# Reshaping a minibinder for a Gls24 homolog

The target is the stress response regulator Gls24 homolog from Lactobacillaceae.

Target sequence: MAEAMTKKELVFDNDVLEKIAGKTAQEVDGVLELKGGLFDNISNQMGVNKPEQGVSADIDEDKKTVELELDGTLEYGKDANDIFDKITRKITAAVRSMTGYTVTSIKLHVKDLLTAEEWRDQTKTDKKK

Starting minibinder: SYLLARLEREADRTFRDFYVASNAVVDNPDPDDEALDRDLYVKSQRFLTALLAVMREERRLAQ

Co-folded model of the target and the binder:
């Protein structure tokens, strides 16, 4: 079958990839939150939280590849290597399925380890009624 | 009154549909199942659409 047609190419901005990766990582058991370390009161006062907080994507459009860096708080008492393996596998699959891009590098910066109780205490506790 | 919240819930719902489908493929791979591949693609595109709607509303609110 002849496939010589108009060249078509979907191009994704970094923040789209960052949101895909962030949402995927947040679904993995043992990931409490993603934060970029620059999250402070100024951002909250502006009333806008960037969904890509804690994720940075570097796209190579020629190769259709992406390198990802994540900052996150993980749950103490769970195996961080297992969590990271799951994050890597699921982000790679989601990015490939959604965009066709290949993830060539994922780096997870573990900013903190908290028990589930410590996490609840550190966040506003009346969020869960 | 919470348009952003409603859009985020739709993005969450479409992401979960994709995530469940993606996990089922990863857990029981069948490389010959083209219908499964097409279903996964459709769900991924529904999520991307919902995500872009969230991003558009976020930008509007930031003005």
């Amino acid at each position: 079958m002849a496939e010589a047609m108009t060249k078509k190419e979907l191009v994704f901005d970094n923040d789209v990839l960052e949101k895909i990766a962030g949402k995927t990582a947040q679904e993995v058991d043992g990931v409490l939150e993603l934060k970029g370390g620059l999250f402070d009161n100024i951002s909250n006062q502006m009333g806008v939280n960037k969904p890509e907080q804690g994720v940075s994507a570097d796209i190579d459009e020629d190769k259709k590849t992406v390198e990802l860096e994540l900052d996150g708080t993980l749950e103490y008492g769970k195996d961080a290597n297992d969590i990271f393996d799951k994050i890597t596998r699921k982000i790679t699959a989601a990015v490939r399925s959604m965009t066709g891009y290949t993830v060539t590098s994922i780096k997870l910066h573990v900013k903190d380890l908290l028990t589930a109780e410590e996490w609840r205490d550190q966040t506003k506790t009346d969020k869960k009624k | 009154s919470y348009l952003l919240a409603r859009l985020e819930r739709e993005a969450d719902r479409t992401f979960r549909d994709f995530y469940v489908a993606s996990n089922a493929v990863v857990d029981n791979p069948d490389p010959d199942d083209e219908a499964l591949d097409r279903d996964l693609y459709v769900k991924s595109q529904r999520f991307l659409t919902a995500l872009l709607a969230v991003m558009r509303e976020e930008r509007r609110l930031a003005q």

All structures here are computed, so every effect on binding is a prediction rather than a measurement.

## The middle of helix 1

The first variant swaps Phe18→Met in the binder, replacing a ring that rests against the target's Ala94, Ser97 and Met98. It ranks worse. The complex cannot be modeled with confidence, so it is only a guess that a flexible chain supports this patch less well.

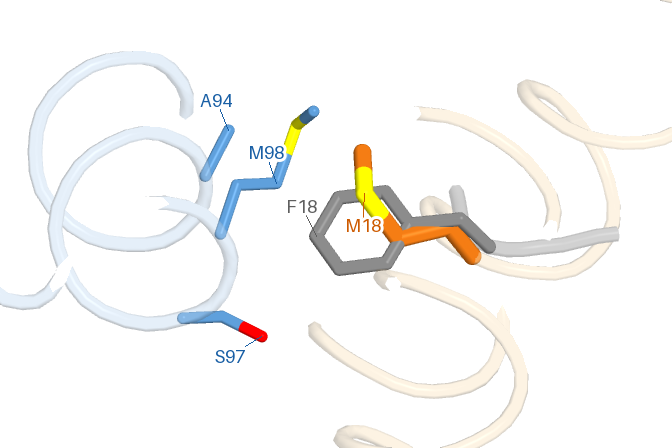
Phe18→Met beside target Ala94, Ser97 and Met98, with the old side chain in gray, the new one in orange and target residues in blue. Dashes in these pictures mark polar contacts in a single prediction; a bond that most other predictions lack is treated as absent in the text.

Phe18→Leu puts a branched side chain in place of the same ring. This ranks far worse, and the starting sequence remains the working design. Again no reliable pose emerges, but hydrophobicity alone seems insufficient here.

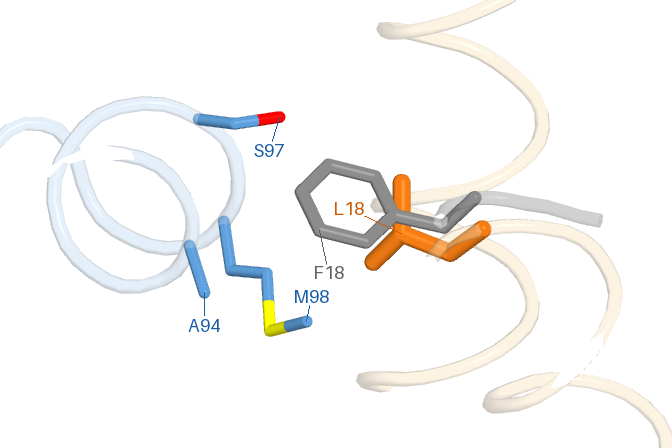
Phe18→Leu with target Ala94, Ser97 and Met98.

One turn along, Ser22→Leu replaces a small polar residue that only grazes the target's Ala93. The swap is predicted to strengthen binding greatly and enters the working design. Leu22 lies across target Lys90, Ala93 and Ala94, probably burying alanine methyl groups and a lysine stem that serine leaves exposed. Binder Tyr19 also gains a hydrogen bond to that lysine, while Phe15 loses touch with target Met98, and Phe18 with target Ser97.

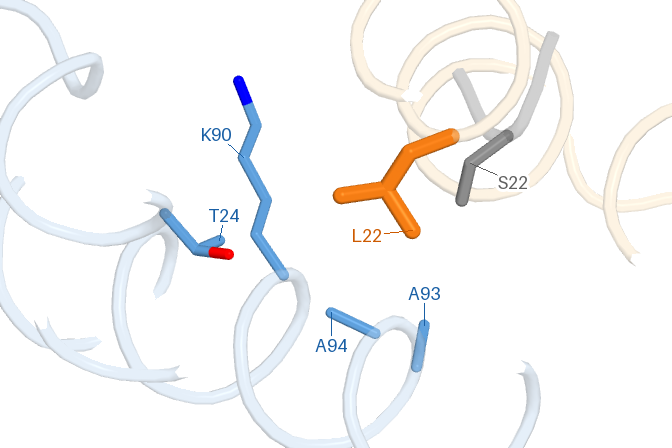
Ser22→Leu among target Thr24, Lys90, Ala93 and Ala94.

Phe18→Tyr adds a hydroxyl to the ring, which now sits against the target's Ala94 and Met98. The variant underperforms badly in silico. Tyrosine keeps those contacts, but neighboring Tyr19 leaves target Lys90 for target Thr24. The longer ring may fit only by shifting how the helix sits.

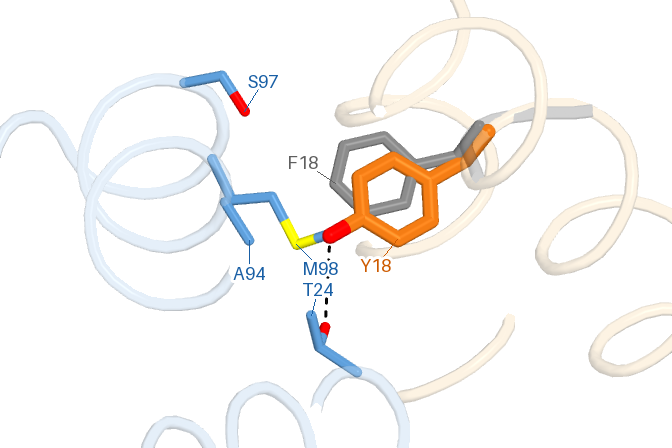
Phe18→Tyr with target Thr24, Ala94, Ser97 and Met98.

## Both helices, around target Met98 and Lys23

Two swaps arrive together on helix 2, Ser44→Gly and Arg59→Lys. Ser44 touches the target's Ser97 and Met98 and hydrogen bonds to the Ser97 backbone, while Arg59 skims target Asp13. The pair ranks better, and both are kept. Gly44 has only faint contact with target Met98, as does Lys59 with target Asp15, but binder Phe47 now reaches target Lys23. The helix may settle differently, though neither swap can be credited alone.

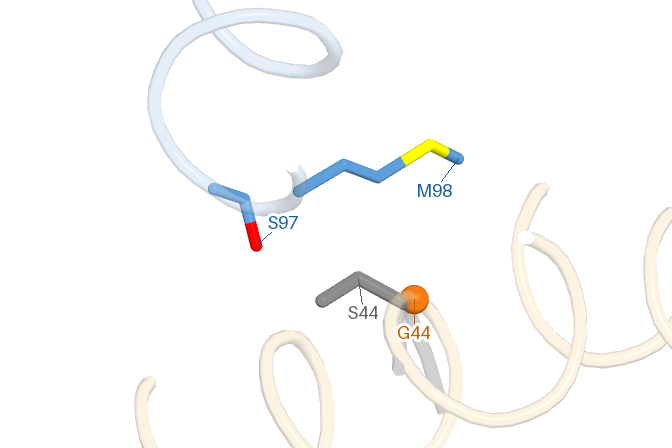
Ser44→Gly beside target Ser97 and Met98.

Back on helix 1, Phe18→His changes the ring facing target Ala94 and Met98 to a smaller, more polar one. The ranking is essentially unchanged, so phenylalanine stays. Histidine holds the same contacts, although binder Phe47 loses target Lys23. A flat ring no longer than phenylalanine appears to suit this spot.

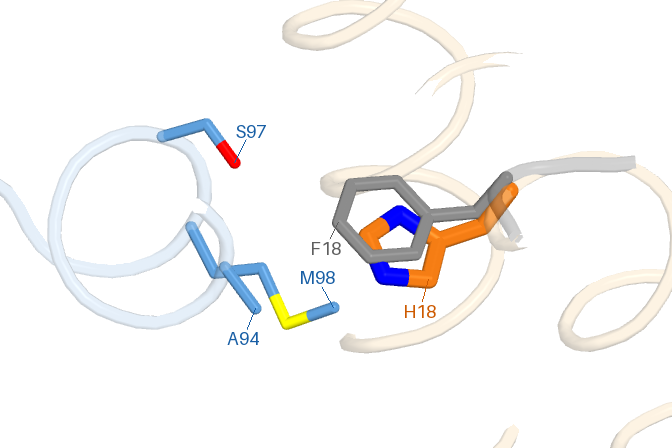
Phe18→His with target Ala94, Ser97 and Met98.

The next variant combines Phe15→Val and Tyr19→Phe. Phe15 covers the target's Lys23, Thr24 and Glu27, while Tyr19 leans on target Glu27 and Lys90, hydrogen bonding to the glutamate's backbone and to the lysine. This is expected to be a much weaker binder.

Val15 falls short of target Thr24, and Phe19 touches target Thr24 and Lys90 without hydrogen bonds. Leu22 loses target Ala94 and Val26 loses target Lys90, while helix 2 gains some packing. Lost bulk at 15, lost polarity at 19, or both could be responsible.

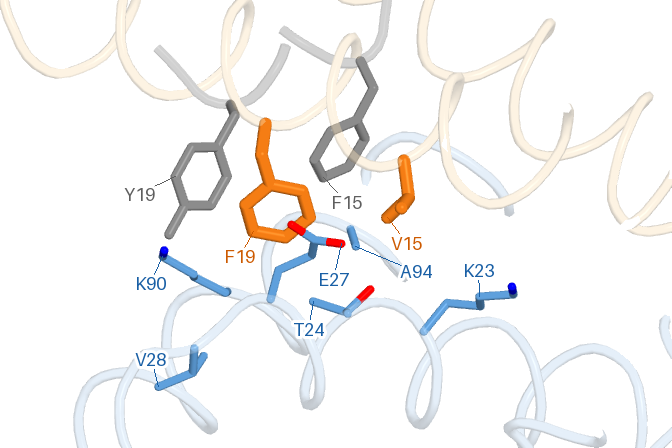
Phe15→Val and Tyr19→Phe amid target Lys23, Thr24, Glu27, Val28, Lys90 and Ala94.

## The hydrophobic face of helix 2

Leu48→Phe enlarges a side chain that meets the target's Phe12. It is predicted to weaken binding sharply. The ring touches target Val16 and Met98 as well as Phe12, so the contacts alone do not explain the drop. Perhaps a broad, rigid group keeps the helix from seating comfortably.

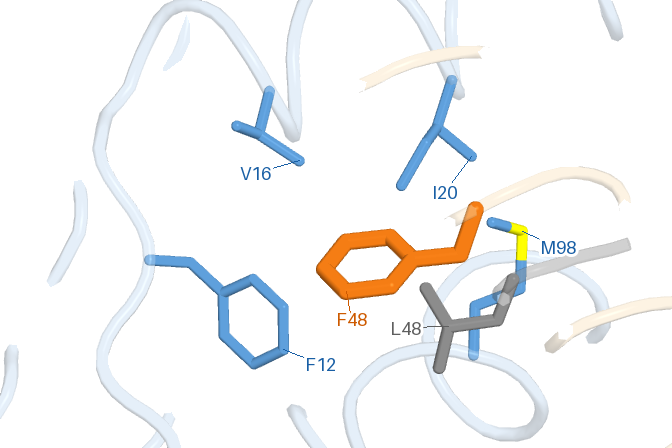
Leu48→Phe among target Phe12, Val16, Ile20 and Met98.

Leu48→Arg replaces the same leucine, this time alongside Glu58→Lys, which reverses a charge in light contact with target Lys19. Together they are expected to hurt. Arg48 lies against target Phe12 and Met98 and hydrogen bonds to the Met98 backbone, a bond that binder Gln45 loses. Lys58 finds no lasting partner. The cost could come from placing a charge in a greasy patch, or from setting one lysine near another.

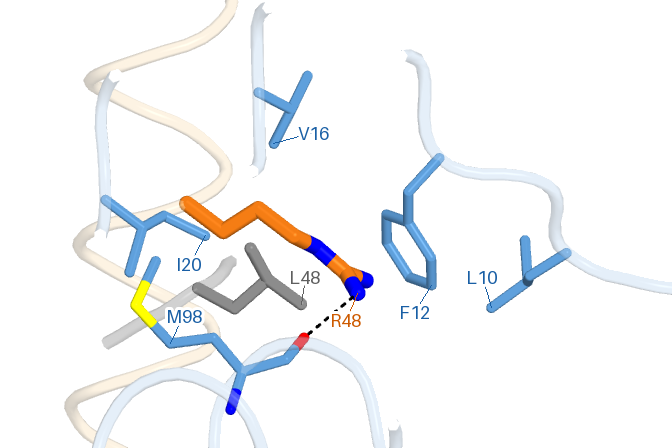
Leu48→Arg with target Leu10, Phe12, Val16, Ile20 and Met98.

Gly44→Ala adds a methyl group where the binder just brushes target Met98. Predicted binding holds level, and glycine is retained. Ala44 contacts target Ser97 and Met98, Gln45 gains a hydrogen bond to the target's Ser97 backbone, and Leu48 reaches target Met98. There seems to be room for a methyl, but little reward for it.

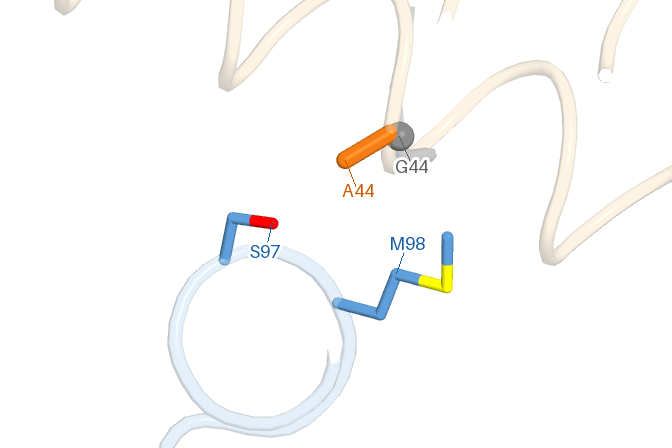
Gly44→Ala beside target Ser97 and Met98.

Leu52→Thr shortens a residue at the edge of the target's Val16. It ranks about the same and is not adopted. Thr52 makes no persistent contact, while Leu48 picks up target Ile20 and Met98 and Phe47 lets go of target Lys23. Position 52 is probably peripheral.

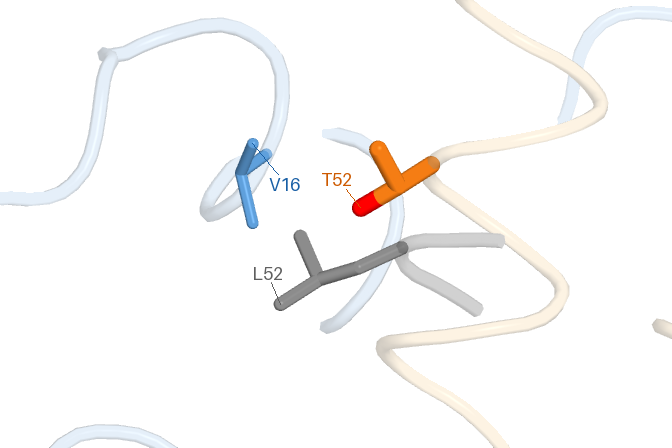
Leu52→Thr near target Val16.

With Leu48→Met, the residue facing target Phe12 becomes unbranched. The variant performs on a par with the working design in silico, so leucine remains. Methionine reaches target Phe12, Val16 and Met98, just as phenylalanine does here. Their different outcomes suggest that a pliable, uncharged shape matters more than which neighbors it touches.

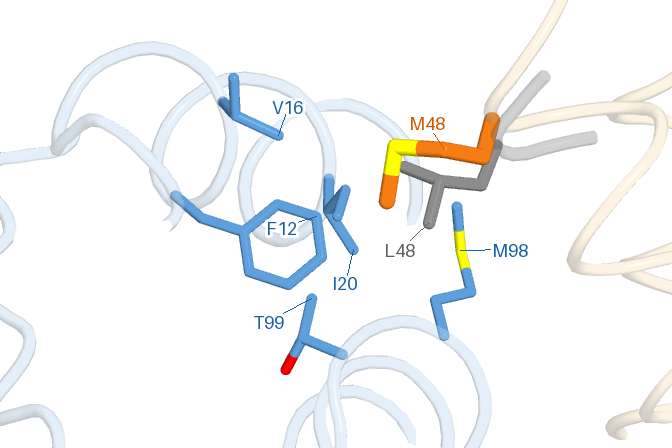
Leu48→Met among target Phe12, Val16, Ile20, Met98 and Thr99.

## Helix 1 and the target's lysines

Asp12→Ala removes the binder's salt bridge to target Lys23. No real change in binding is predicted, and aspartate is kept. Ala12 makes no stable contact, which suggests the bridge contributes little, as is common for charge pairs exposed to water.

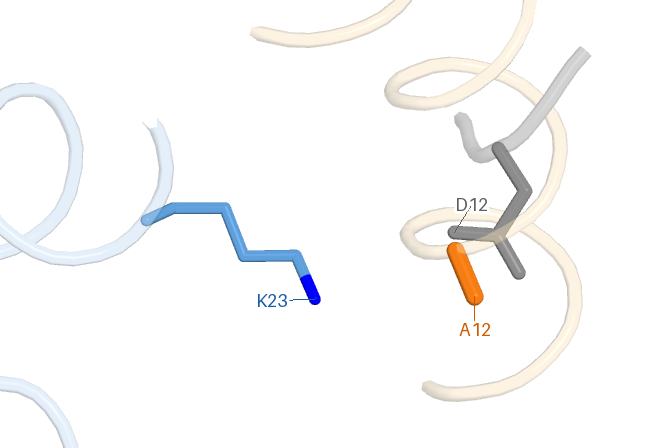
Asp12→Ala beside target Lys23.

Tyr19→Asn puts a short amide in place of the ring that spans target Glu27 and Lys90. It outperforms the working design in silico and is carried forward. Asn19 gives up the ring's packing and its bond to the target's Glu27 backbone, but still hydrogen bonds to target Lys90.

Farther along, binder Val26 now touches target Lys86, and binder Asp27 forms a salt bridge with it. Leu48 gains target Met98, while Phe47 loses target Lys23. The smaller residue plausibly lets the end of helix 1 draw closer to the target.

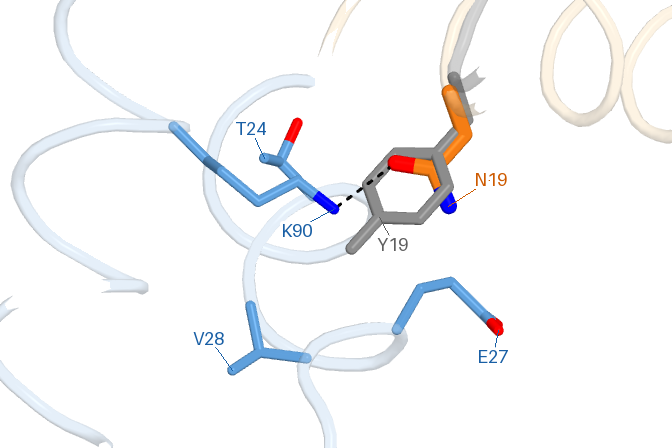
Tyr19→Asn with target Thr24, Glu27, Val28 and Lys90.

Leu22→Ser is next, paired with Asn23→Asp. The leucine covers target Lys90, Ala93 and Ala94, and the asparagine hydrogen bonds to the same lysine. The ranking hardly moves, and neither swap is kept. Ser22 touches only target Lys90, while Asp23 forms salt bridges with target Lys86 and Lys90. Given leucine's large predicted benefit earlier, new charge pairing may be offsetting lost packing, though Asp23 is never tried alone.

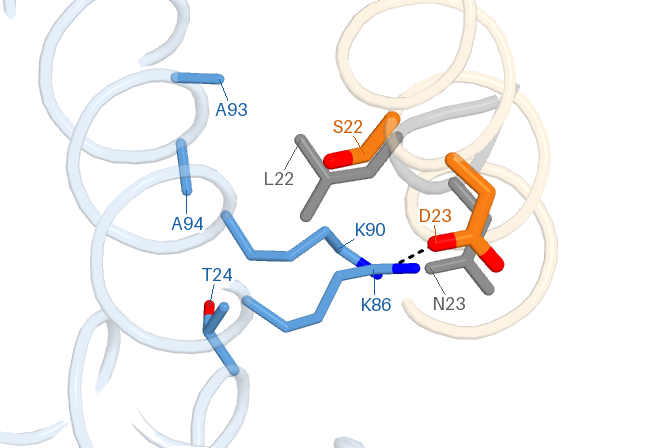
Leu22→Ser and Asn23→Asp amid target Thr24, Lys86, Lys90, Ala93 and Ala94.

Phe18→Met returns in the current working design, where the ring contacts target Ala94 and Met98. This time it ranks about level, and phenylalanine stays. Of those target residues, methionine keeps only Met98. The swaps adopted since the start may anchor the binder well enough that it depends less on this ring.

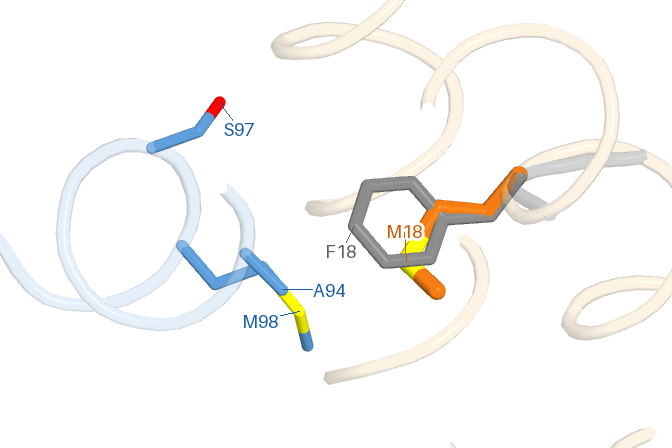
Phe18→Met beside target Ala94, Ser97 and Met98.

Val26→Leu lengthens a residue nestled among the target's Lys86, Arg89 and Lys90, with its backbone hydrogen bonded to that arginine. The swap is predicted to weaken binding. Leu26 keeps the hydrogen bond but loses target Lys86, and the salt bridge from binder Asp27 goes too. Leu22 also slips off target Ala94, although Phe47 regains target Lys23. The extra length probably props this end of the helix away.

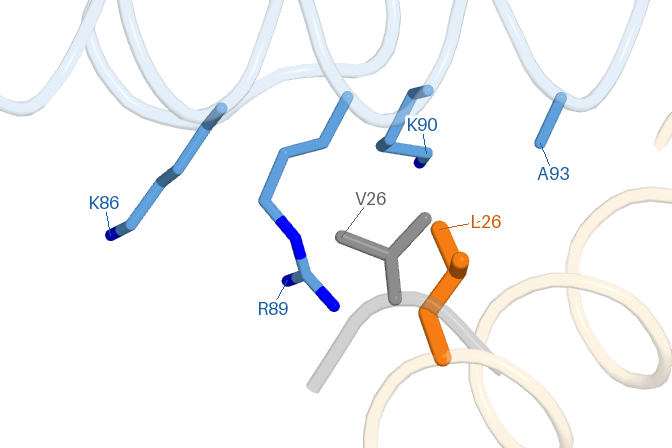
Val26→Leu among target Lys86, Arg89, Lys90 and Ala93.

## The interface as a whole

The best design overall carries Tyr19→Asn, Ser22→Leu, Ser44→Gly and Arg59→Lys. It ranks far better than the start, and its interface is modeled with confidence.

Final sequence: SYLLARLEREADRTFRDFNVALNAVVDNPDPDDEALDRDLYVKGQRFLTALLAVMREEKRLAQ

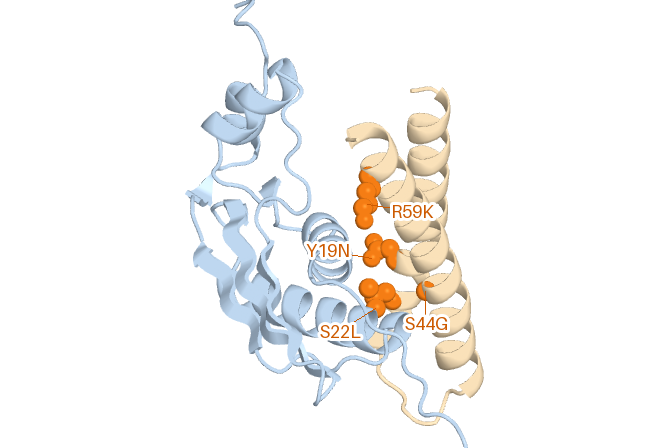
The final complex, with the target in pale blue, the binder in pale orange and side chains that differ from the start as orange spheres.

On helix 1, the predictions favor a close fit along the target helix running from Lys86 to Met98. That means leucine at 22 over the target's alanines, a short hydrogen bonding residue such as asparagine at 19, and compact valine at 26. Binder Asn23 and Asp27 supply partners for target Lys90 and Lys86. Phenylalanine is the dependable choice at 18, with histidine tolerated and methionine acceptable only in the later design. Phe15 is best retained, though its role is never isolated.

On helix 2, they favor leucine or methionine at 48 against target Phe12, and accept glycine or alanine at 44. Binder Leu51, Met55 and Glu58 gather around target Lys19, but none is tested alone. Leu52, like Asp12 on helix 1, can change at little predicted cost.

The choices to avoid are leucine or tyrosine at 18, leucine at 26 and phenylalanine at 48, along with the pairs Val15 with Phe19 and Arg48 with Lys58. Across these variants, the predictions favor side chains sized to their site over those that simply touch more of the target.